How does a protein grip a surface on which greasy side chains sit among charged ones? This site on elongation factor 1-beta from Methanothrix offers a phenylalanine on a loop and a few hydrophobic residues on strands, bordered by glutamates and lysines. A binder has to cover the nonpolar atoms without stripping water from charges that it cannot pair. Ours is a helical minibinder of 88 residues.

The target sequence: MGDAAVRMKVMPESTDVDLEKLAEDIRKAVPSFARMHAIEQKPIAFGLKALIVVTIMDDKGGRSPDEIEEAVRKLPGVESVEVEEVGLI

The starting binder: DDDELDELFSEDDLENAPRRIVKEVADNPSGGRDDTRDYLRRYMRLMIRAMRDAMKRLGESPEEVEREVNRFRRAFEDVVDRFRRRNR

Here is the predicted structure of the unmutated complex.
């Protein structure tokens, strides 16, 4: 029990965004203090889908989920990032 | 191929997407009142963009697209208003 799971919802700018490319960009953007756990697509409406991203980080390492969120928010094609949950595991 | 286009644009989304999104926001609040309102309006803009794209692919005229978008926008705003009234 020393890890935290950070779940984020990533909304693309439009249905034109290549979600597989965005998912790969997210995997590359996750800071080194965290590791990728999962990315899933979630349908919203009219073909628009969100990416649900779960990363794992040390809860006592002095780093913040905000750093992960900001790294992802800066990627091309991202409209918004929302941390839905931070859970100790 | 025609089945795939039907899956991109559905009557269920027209009728129920606003309620689904408002419920999701209610279940996972992101912050204060202003953030919630901005978040829901961001969802509305993205969904309208997607809706326009889907209707254009189906060959709908610009007049029909705008009419349906305006109806959807009004329906979304009504759902948001009801949510805010119930949650004070």
């Amino acid at each position: 029990m020393g890890d935290a799971a950070v779940r984020m919802k990533v909304m693309p700018e439009s249905t034109d965004v290549d979600l597989e490319k965005l998912a790969e960009d997210i995997r590359k953007a996750v800071p080194s203090f965290a590791r990728m756990h999962a990315i899933e697509q979630k349908p919203i409406a009219f073909g628009l889908k969100a990416l649900i991203v779960v990363t794992i980080m040390d809860d006592k390492g002095g780093r913040s989920p905000d750093e992960i969120e900001e790294a992802v928010r800066k990627l091309p094609g991202v409209e918004s990032v929302e941390v839905e949950e931070v859970g100790l595991i | 191929d025609d089945d795939e286009l039907d899956e991109l644009f559905s009557e269920d989304d027209l009728e129920n997407a606003p309620r689904r999104i408002v419920k999701e926001v209610a279940d996972n609040p992101s912050g204060g009142r202003d953030d919630t309102r901005d978040y829901l309006r961001r969802y509305m803009r993205l969904m309208i963009r997607a809706m326009r794209d889907a209707m254009k692919r189906l060959g709908e005229s610009p007049e029909e697209v705008e009419r349906e978008v305006n109806r959807f926008r009004r329906a979304f705003e009504d759902v948001v208003d009801r949510f805010r009234r119930r949650n004070r």

Every structure and binding outcome here is a computed prediction, and none is measured in an experiment.

At the start, binder residues Phe9, Asp13, Leu14, Met47, Ala50, Met51 and Phe72 surround target Phe46, while helices 2 and 3 also meet the target's strands. Each mutant changes the binder and is built on the running best.

True or false: would Tyr39Ile/Met47Leu boost predicted affinity? True, it goes up, and this becomes the running best. Both changes lie in helix 3. Leu47 keeps methionine's contacts with target Ala45 and Phe46 but trades Ile44 for Leu48. Ile39 only grazes target Glu82, where the tyrosine rested, and binder Arg42 gains a salt bridge to that glutamate. Branched leucine may fit the hydrophobic patch better, though neither change can be credited alone.

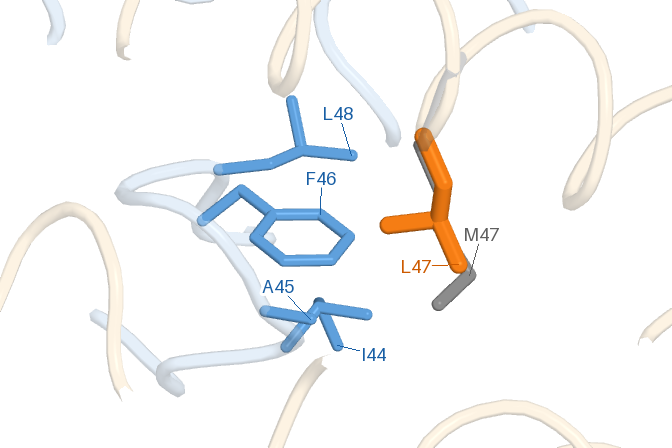
Met47Leu beside target Ile44, Ala45, Phe46 and Leu48, with the old side chain gray, the new one orange and the target's residues blue. Throughout, dashed lines are the polar contacts of just the one model drawn; a bond that most other predictions lack is treated as absent in the text.

How does Phe9Leu/Ala17Tyr/Glu24Gln stack up against the running best? Far behind it in predicted binding. Loop residue Leu9 still touches target Phe46, and Tyr17 in helix 2 reaches target Ile44, which alanine did not. But Gln24 replaces salt bridges to target Lys9 and Lys42 with hydrogen bonds to Lys9 and Glu84, and binder Asp13 lets go of target Ala45 and Phe46. Those losses may outweigh the new contacts.

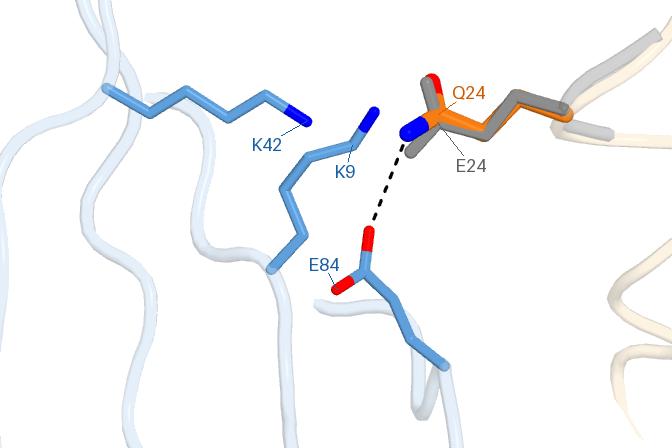
Glu24Gln with target Lys9, Lys42 and Glu84, the old binder overlaid on the new pose.

Is Glu24Tyr/Arg42His/Asp53Asn a gain in affinity? No, it sharply reduces predicted affinity. The mutant cannot be placed reliably, so we know only the old contacts. Asn53 removes a negative charge near target Asp16, but the other changes remove charges that paired with target Lys9, Lys42 and Glu82, which plausibly costs more.

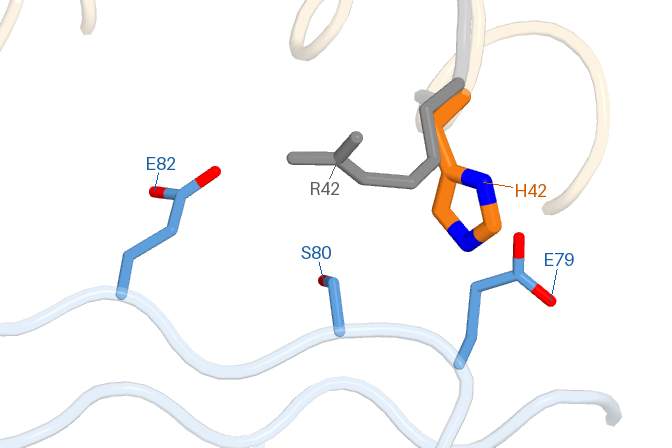
Arg42His with target Glu79, Ser80 and Glu82, the mutant overlaid on the earlier pose.

Better, worse or tie: which describes Leu14Lys/Leu46Lys/Met51Tyr? Worse, by a wide computed margin, and with no trustworthy bound structure. Binder Leu14 and Met51 lay against target Phe46, and binder Leu46 against target Met11, Glu13 and Glu79. Lysine might seem suited to those glutamates, but putting charges where leucines covered nonpolar surface is probably expensive.

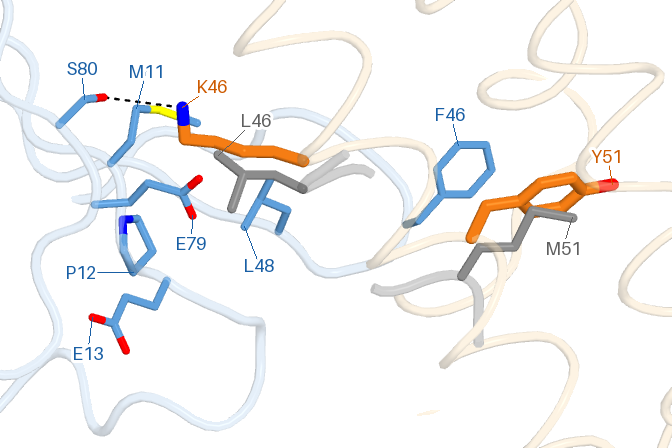
Leu46Lys and Met51Tyr near target Met11, Glu13, Phe46 and Glu79.

True or false: does Ala17Trp/Arg45Lys/Asp53Ser raise affinity? False; modelled affinity falls steeply. Trp17 reaches target Phe46, Lys45 makes a new salt bridge to target Glu79, and Ser53 removes the like charge near target Asp16. However, binder Met51 leaves target Phe46, and binder Arg57 loses its bridge to Asp16. The bulky tryptophan may disturb the existing packing, but the contacts do not clearly explain so large a drop.

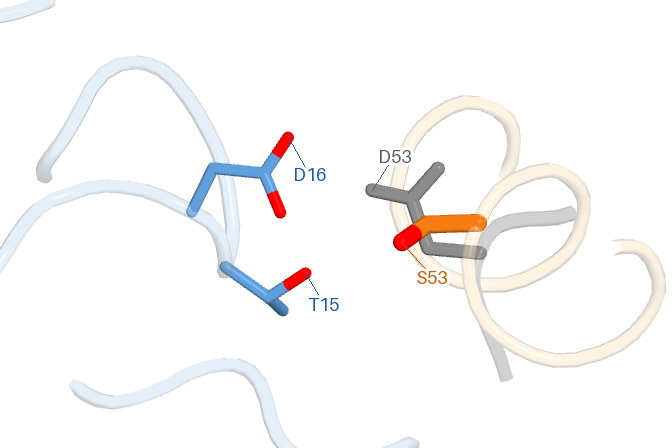
Asp53Ser beside target Thr15 and Asp16.

Where does Arg20Glu/Glu24Lys/Leu46Trp/Phe72Leu stand against the running best? Well behind it in the prediction, with its position on the target uncertain. The charge reversals in helix 2 replace an arginine that bonded to the backbone of target Ile44 and a glutamate that paired with target lysines. The other changes enlarge a side chain over target Met11 and shrink one, in helix 4, beside target Phe46. Any of these could hurt.

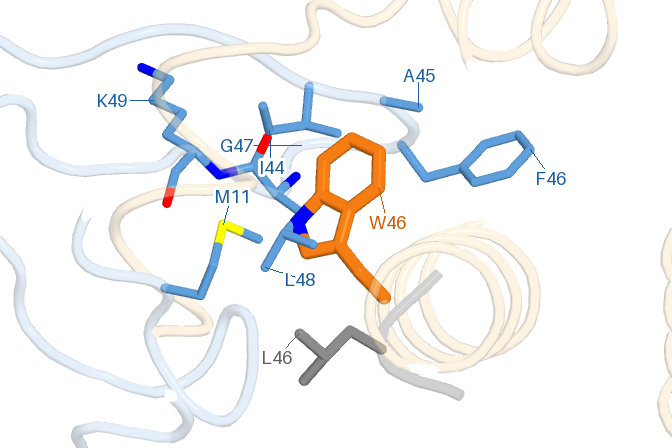
Leu46Trp with target Met11, Ile44, Phe46 and Leu48, the mutant overlaid on the earlier pose.

Does Gly31Glu/Ala50Tyr/Ala54Leu/Arg57Gln gain affinity? Yes, predicted affinity improves, and all four changes carry forward. In helix 3, Leu54 reaches target Phe46, where alanine had no steady contact. Tyr50, far larger than its alanine, bonds to the backbone of target Pro12 and Ser14 and lies against both the Glu13 and Phe46 loops. Loop residue Glu31 keeps glycine's backbone hydrogen bond to target Val83 and adds packing on Val83 and Glu85. Gln57 gives up the bridge to target Asp16, a loss the broader packing may repay.

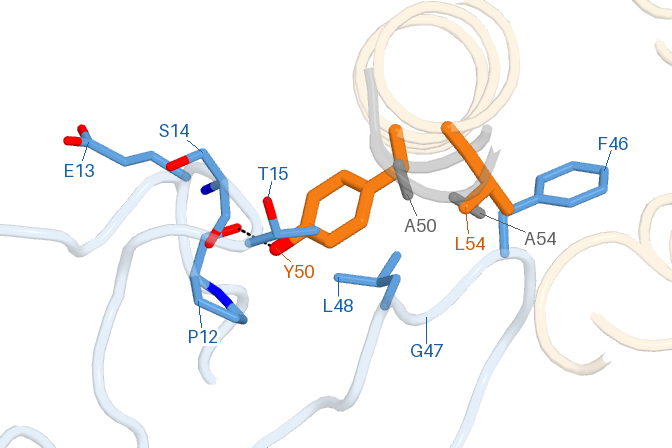
Ala50Tyr and Ala54Leu with target Pro12 through Thr15 and Phe46 through Leu48.

Would you tag Asp13Ile/Leu14Glu/Glu24Gln/Ile39Leu better, worse or tie? Much worse, as computed, and no dependable complex emerges. An isoleucine side chain cannot make Asp13's hydrogen bond to the backbone of target Phe46, Glu14 puts charge where leucine covered that ring, and Gln24 cannot form salt bridges. Each is a plausible cost, and the subtler Leu39, by target Glu82, cannot be judged separately.

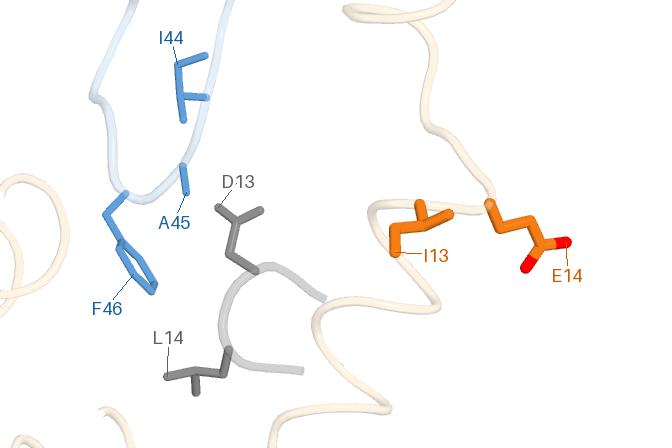
Asp13Ile and Leu14Glu with target Ile44, Ala45 and Phe46, the mutant overlaid on the earlier pose.

True or false: would Leu14Phe/Arg49Lys strengthen binding? False; predicted affinity drops a long way. Phe14 meets target Phe46 as leucine did. Lys49 keeps arginine's bond to the backbone of target Glu13 but loses the bridge to Glu79, while binder Asn28 and Ser30 lose contacts with target Glu84 and Glu82. These modest shifts do not fully account for the result.

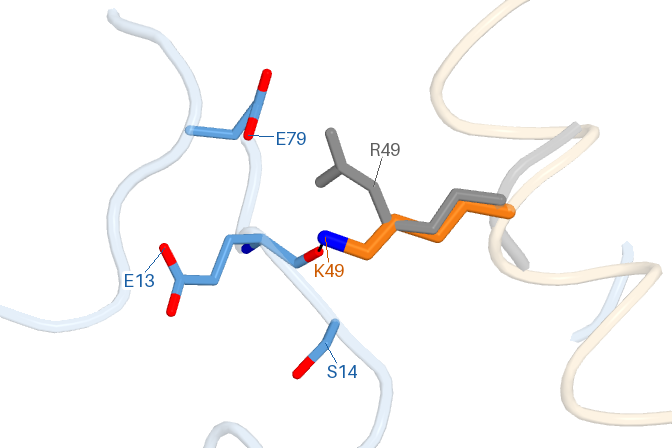
Arg49Lys beside target Glu13, Ser14 and Glu79.

How does Ser10Arg/Arg20Asp compare with the running best? It is predicted to trail far behind. Binder position 10, in a loop, only brushes target Phe46 with either residue. Arg20, however, donated a hydrogen bond to the backbone of target Ile44, and the short, acidic Asp20 holds no steady contact. That makes position 20 the likelier cause.

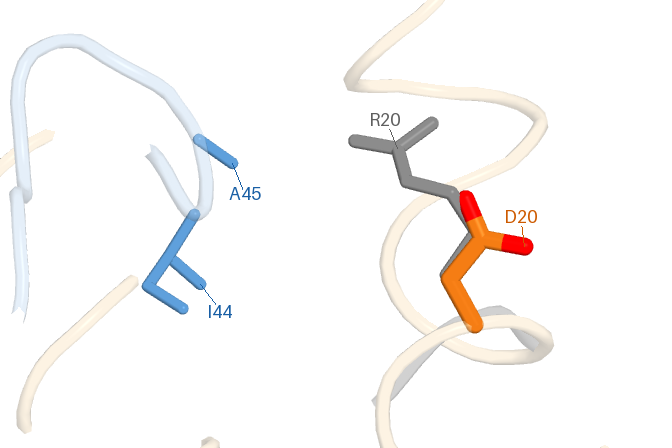
Arg20Asp beside target Ile44 and Ala45.

Is affinity gained with Glu31Ala/Gly32Met/Ile39Leu? No, computed affinity is greatly reduced, and the binding arrangement is unresolved. Glu31 lay along target Val83 and Glu85, Gly32 skimmed Val83, and Ile39 rested on target Glu82. Glycine allows backbone angles that methionine disfavors, so the binder's loop may no longer fit against the target strand.

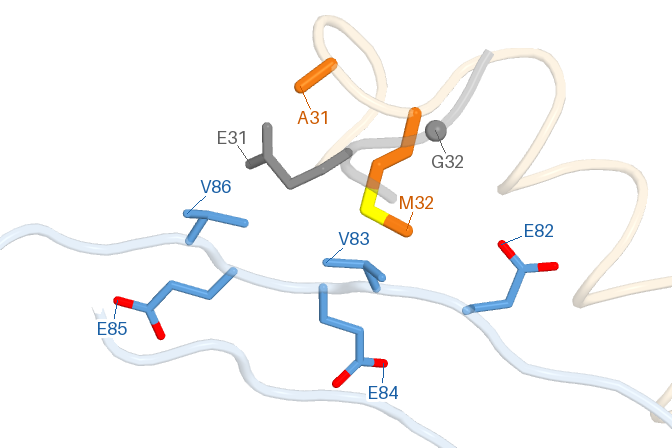
Glu31Ala and Gly32Met with target Glu82 through Val86, the mutant overlaid on the earlier pose.

Is Ile39Tyr/Asp53Leu better, worse or a tie? Far worse in predicted binding. In helix 3, Ile39 touched target Glu82, while Asp53 scarcely reached target Thr15. The mutant restores a bulky ring and puts a greasy side chain near a polar loop, but without a reliable structure the cause stays open.

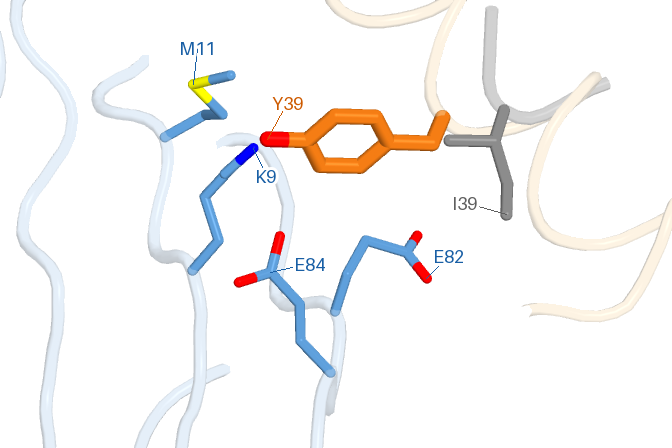
Ile39Tyr with target Lys9, Met11, Glu82 and Glu84, the mutant overlaid on the earlier pose.

True or false: does Ser30Asn/Ile39Val/Tyr43Trp boost affinity? False; expected affinity goes down. Where tyrosine touched target Met11, Trp43 also covers Lys9 and Ile44 and bonds to Glu82. Yet Asn30 loses serine's hydrogen bond to target Glu82, and the smaller Val39 hardly reaches it. The larger ring apparently does not make up for those losses, or may itself fit poorly.

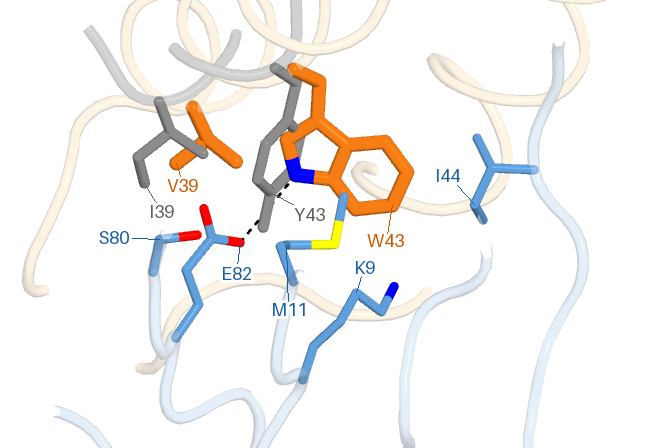
Tyr43Trp and Ile39Val with target Lys9, Met11, Ile44, Ser80 and Glu82.

How does Ile39Tyr/Leu54Trp measure up to the running best? Behind it in modelled binding. Tyr39 still lies on target Glu82 and Trp54 on target Phe46. Elsewhere, binder Arg33 gains a bridge to Glu82, but binder Asn28 leaves target Arg7 and Glu84, and binder Glu31 loses its backbone bond to target Val83. The larger rings may shift that loop off the strand.

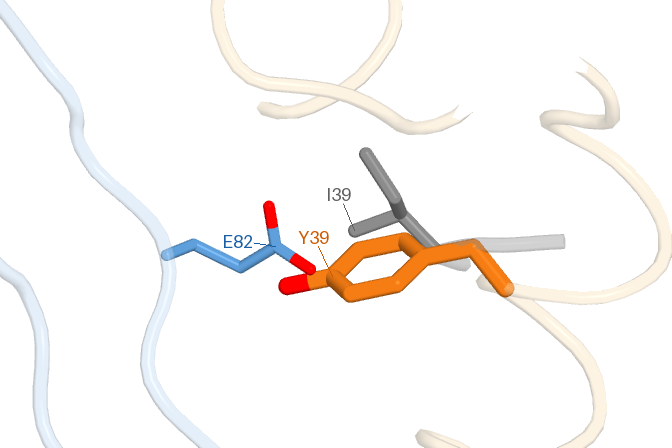
Ile39Tyr beside target Glu82.

Is Ile21Val/Tyr43His/Tyr50Ala a gain in affinity? Yes, predicted affinity improves, making this the running best. Val21 in helix 2 draws back from target Ile44, which binder Leu47 now touches. His43 keeps tyrosine's contact with target Met11 and adds a hydrogen bond to Lys9. Ala50 surrenders tyrosine's broad contacts with the target loops, and the salt bridges from binder Glu24 to target Lys9 and binder Arg49 to target Glu79 also go. Binder Arg42 now rests on target Glu79 and Ser80, so smaller side chains may let helix 3 settle better. Tyr50, for all its contacts, is dispensable in this combination.

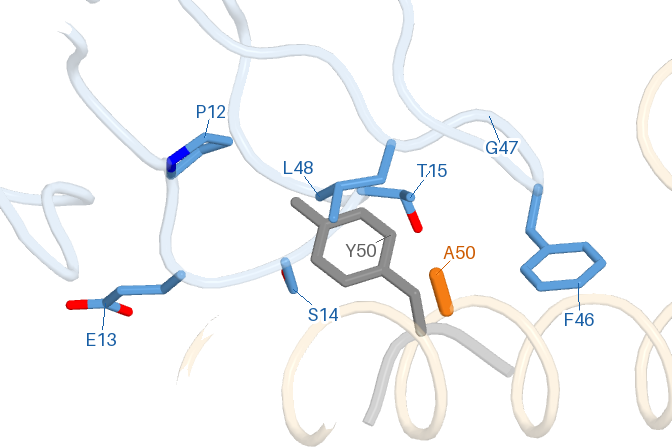
Tyr50Ala with target Pro12 through Thr15 and Phe46 through Leu48.

Which tag fits Ile39Gln/Leu46Met/Leu54Met: better, worse or tie? Worse, and greatly so in the prediction. Gln39 still meets target Glu82 and Met54 target Phe46, while Met46 keeps target Met11 and Glu79 but loses Glu13. Binder Ser30 also loses its bond to Glu82. Flexible side chains may cost more to hold still than the compact, branched ones they replace, though the contacts alone say little.

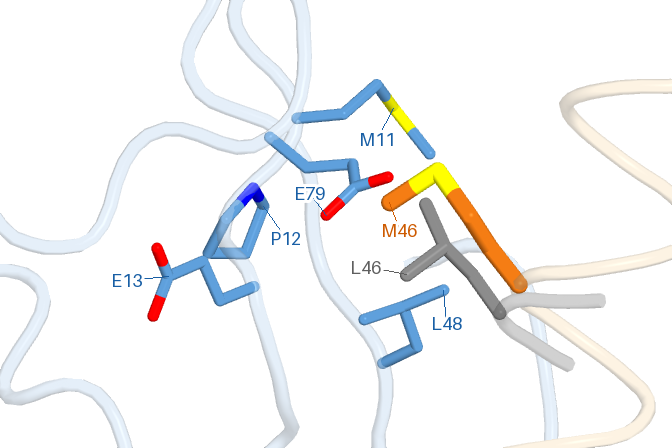
Leu46Met with target Met11, Pro12, Glu13, Leu48 and Glu79.

True or false: would Asp13Pro/Arg49Lys increase affinity? False; predicted affinity declines. Pro13 loses aspartate's packing on target Ala45 and Phe46 and its hydrogen bond to the Phe46 backbone, and binder Phe9 leaves that ring too. Lys49 touches target Ser14 instead of bonding to the backbone of Glu13. Loosening the hold on either target loop could explain the decline.

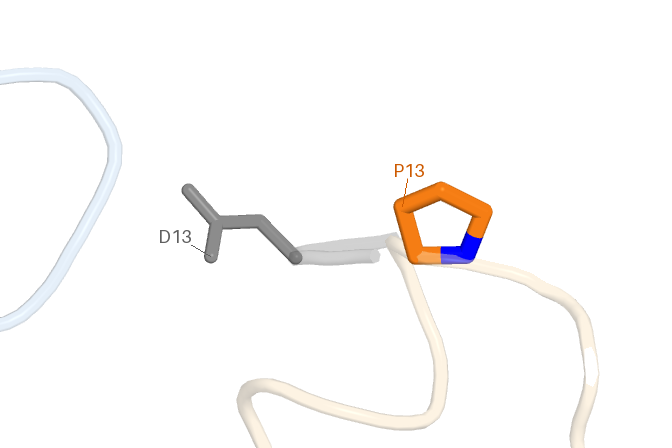
Asp13Pro, with the old binder overlaid on the new pose.

The best design overall is therefore Ile21Val/Gly31Glu/Tyr39Ile/Tyr43His/Met47Leu/Ala54Leu/Arg57Gln. It is predicted to bind far better than the start, and its interface is modelled with confidence.

Its sequence: DDDELDELFSEDDLENAPRRVVKEVADNPSEGRDDTRDILRRHMRLLIRAMRDLMKQLGESPEEVEREVNRFRRAFEDVVDRFRRRNR

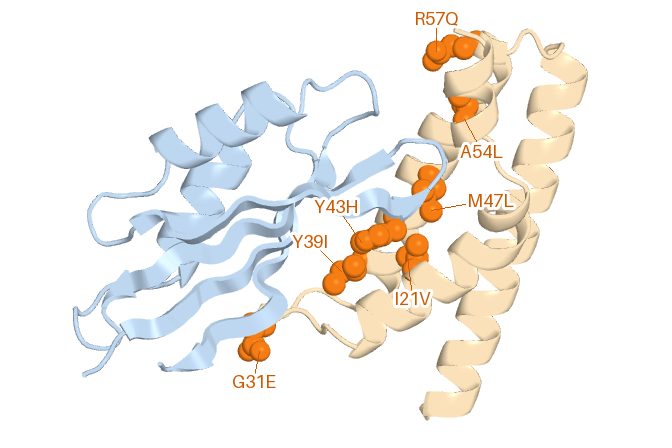
The whole final complex, with the target pale blue, the binder pale orange and the side chains that differ from the start as orange spheres.

So what does this target want? Because the changes come in groups, preferences at single positions are inferences. The predictions favor a nonpolar enclosure for target Phe46, built from binder Phe9, Leu14, Met51, Leu54 and Phe72. Beside it they favor leucines, with binder Leu47 over target Ile44, Ala45 and Leu48, and binder Leu46 over target Met11. Moderate size seems to suit the strands, with isoleucine at binder position 39 and histidine at 43, while alanine suffices at 50.

Around that core, the predictions favor polar side chains with specific partners. Binder Asp13, Arg20 and Arg49 bond to the target backbone at Phe46, Ile44 and Glu13, respectively. An acid at binder position 24 pairs with target Lys42, and an arginine at 42 with target Glu82. In the binder's loop, Asn28, Ser30 and the backbone of Glu31 bond to target Arg7, Glu82 and Val83.

The predictions disfavor mutants that put charge at binder positions 14 or 46, replace Asp13, Arg20, Glu24 or Arg49, exchange Ile39, or loosen that loop. They also give no reward to the mutants that add tryptophan or remove Asp53's like charge, so a larger contact or a relieved repulsion should be weighed against whatever else moves with it.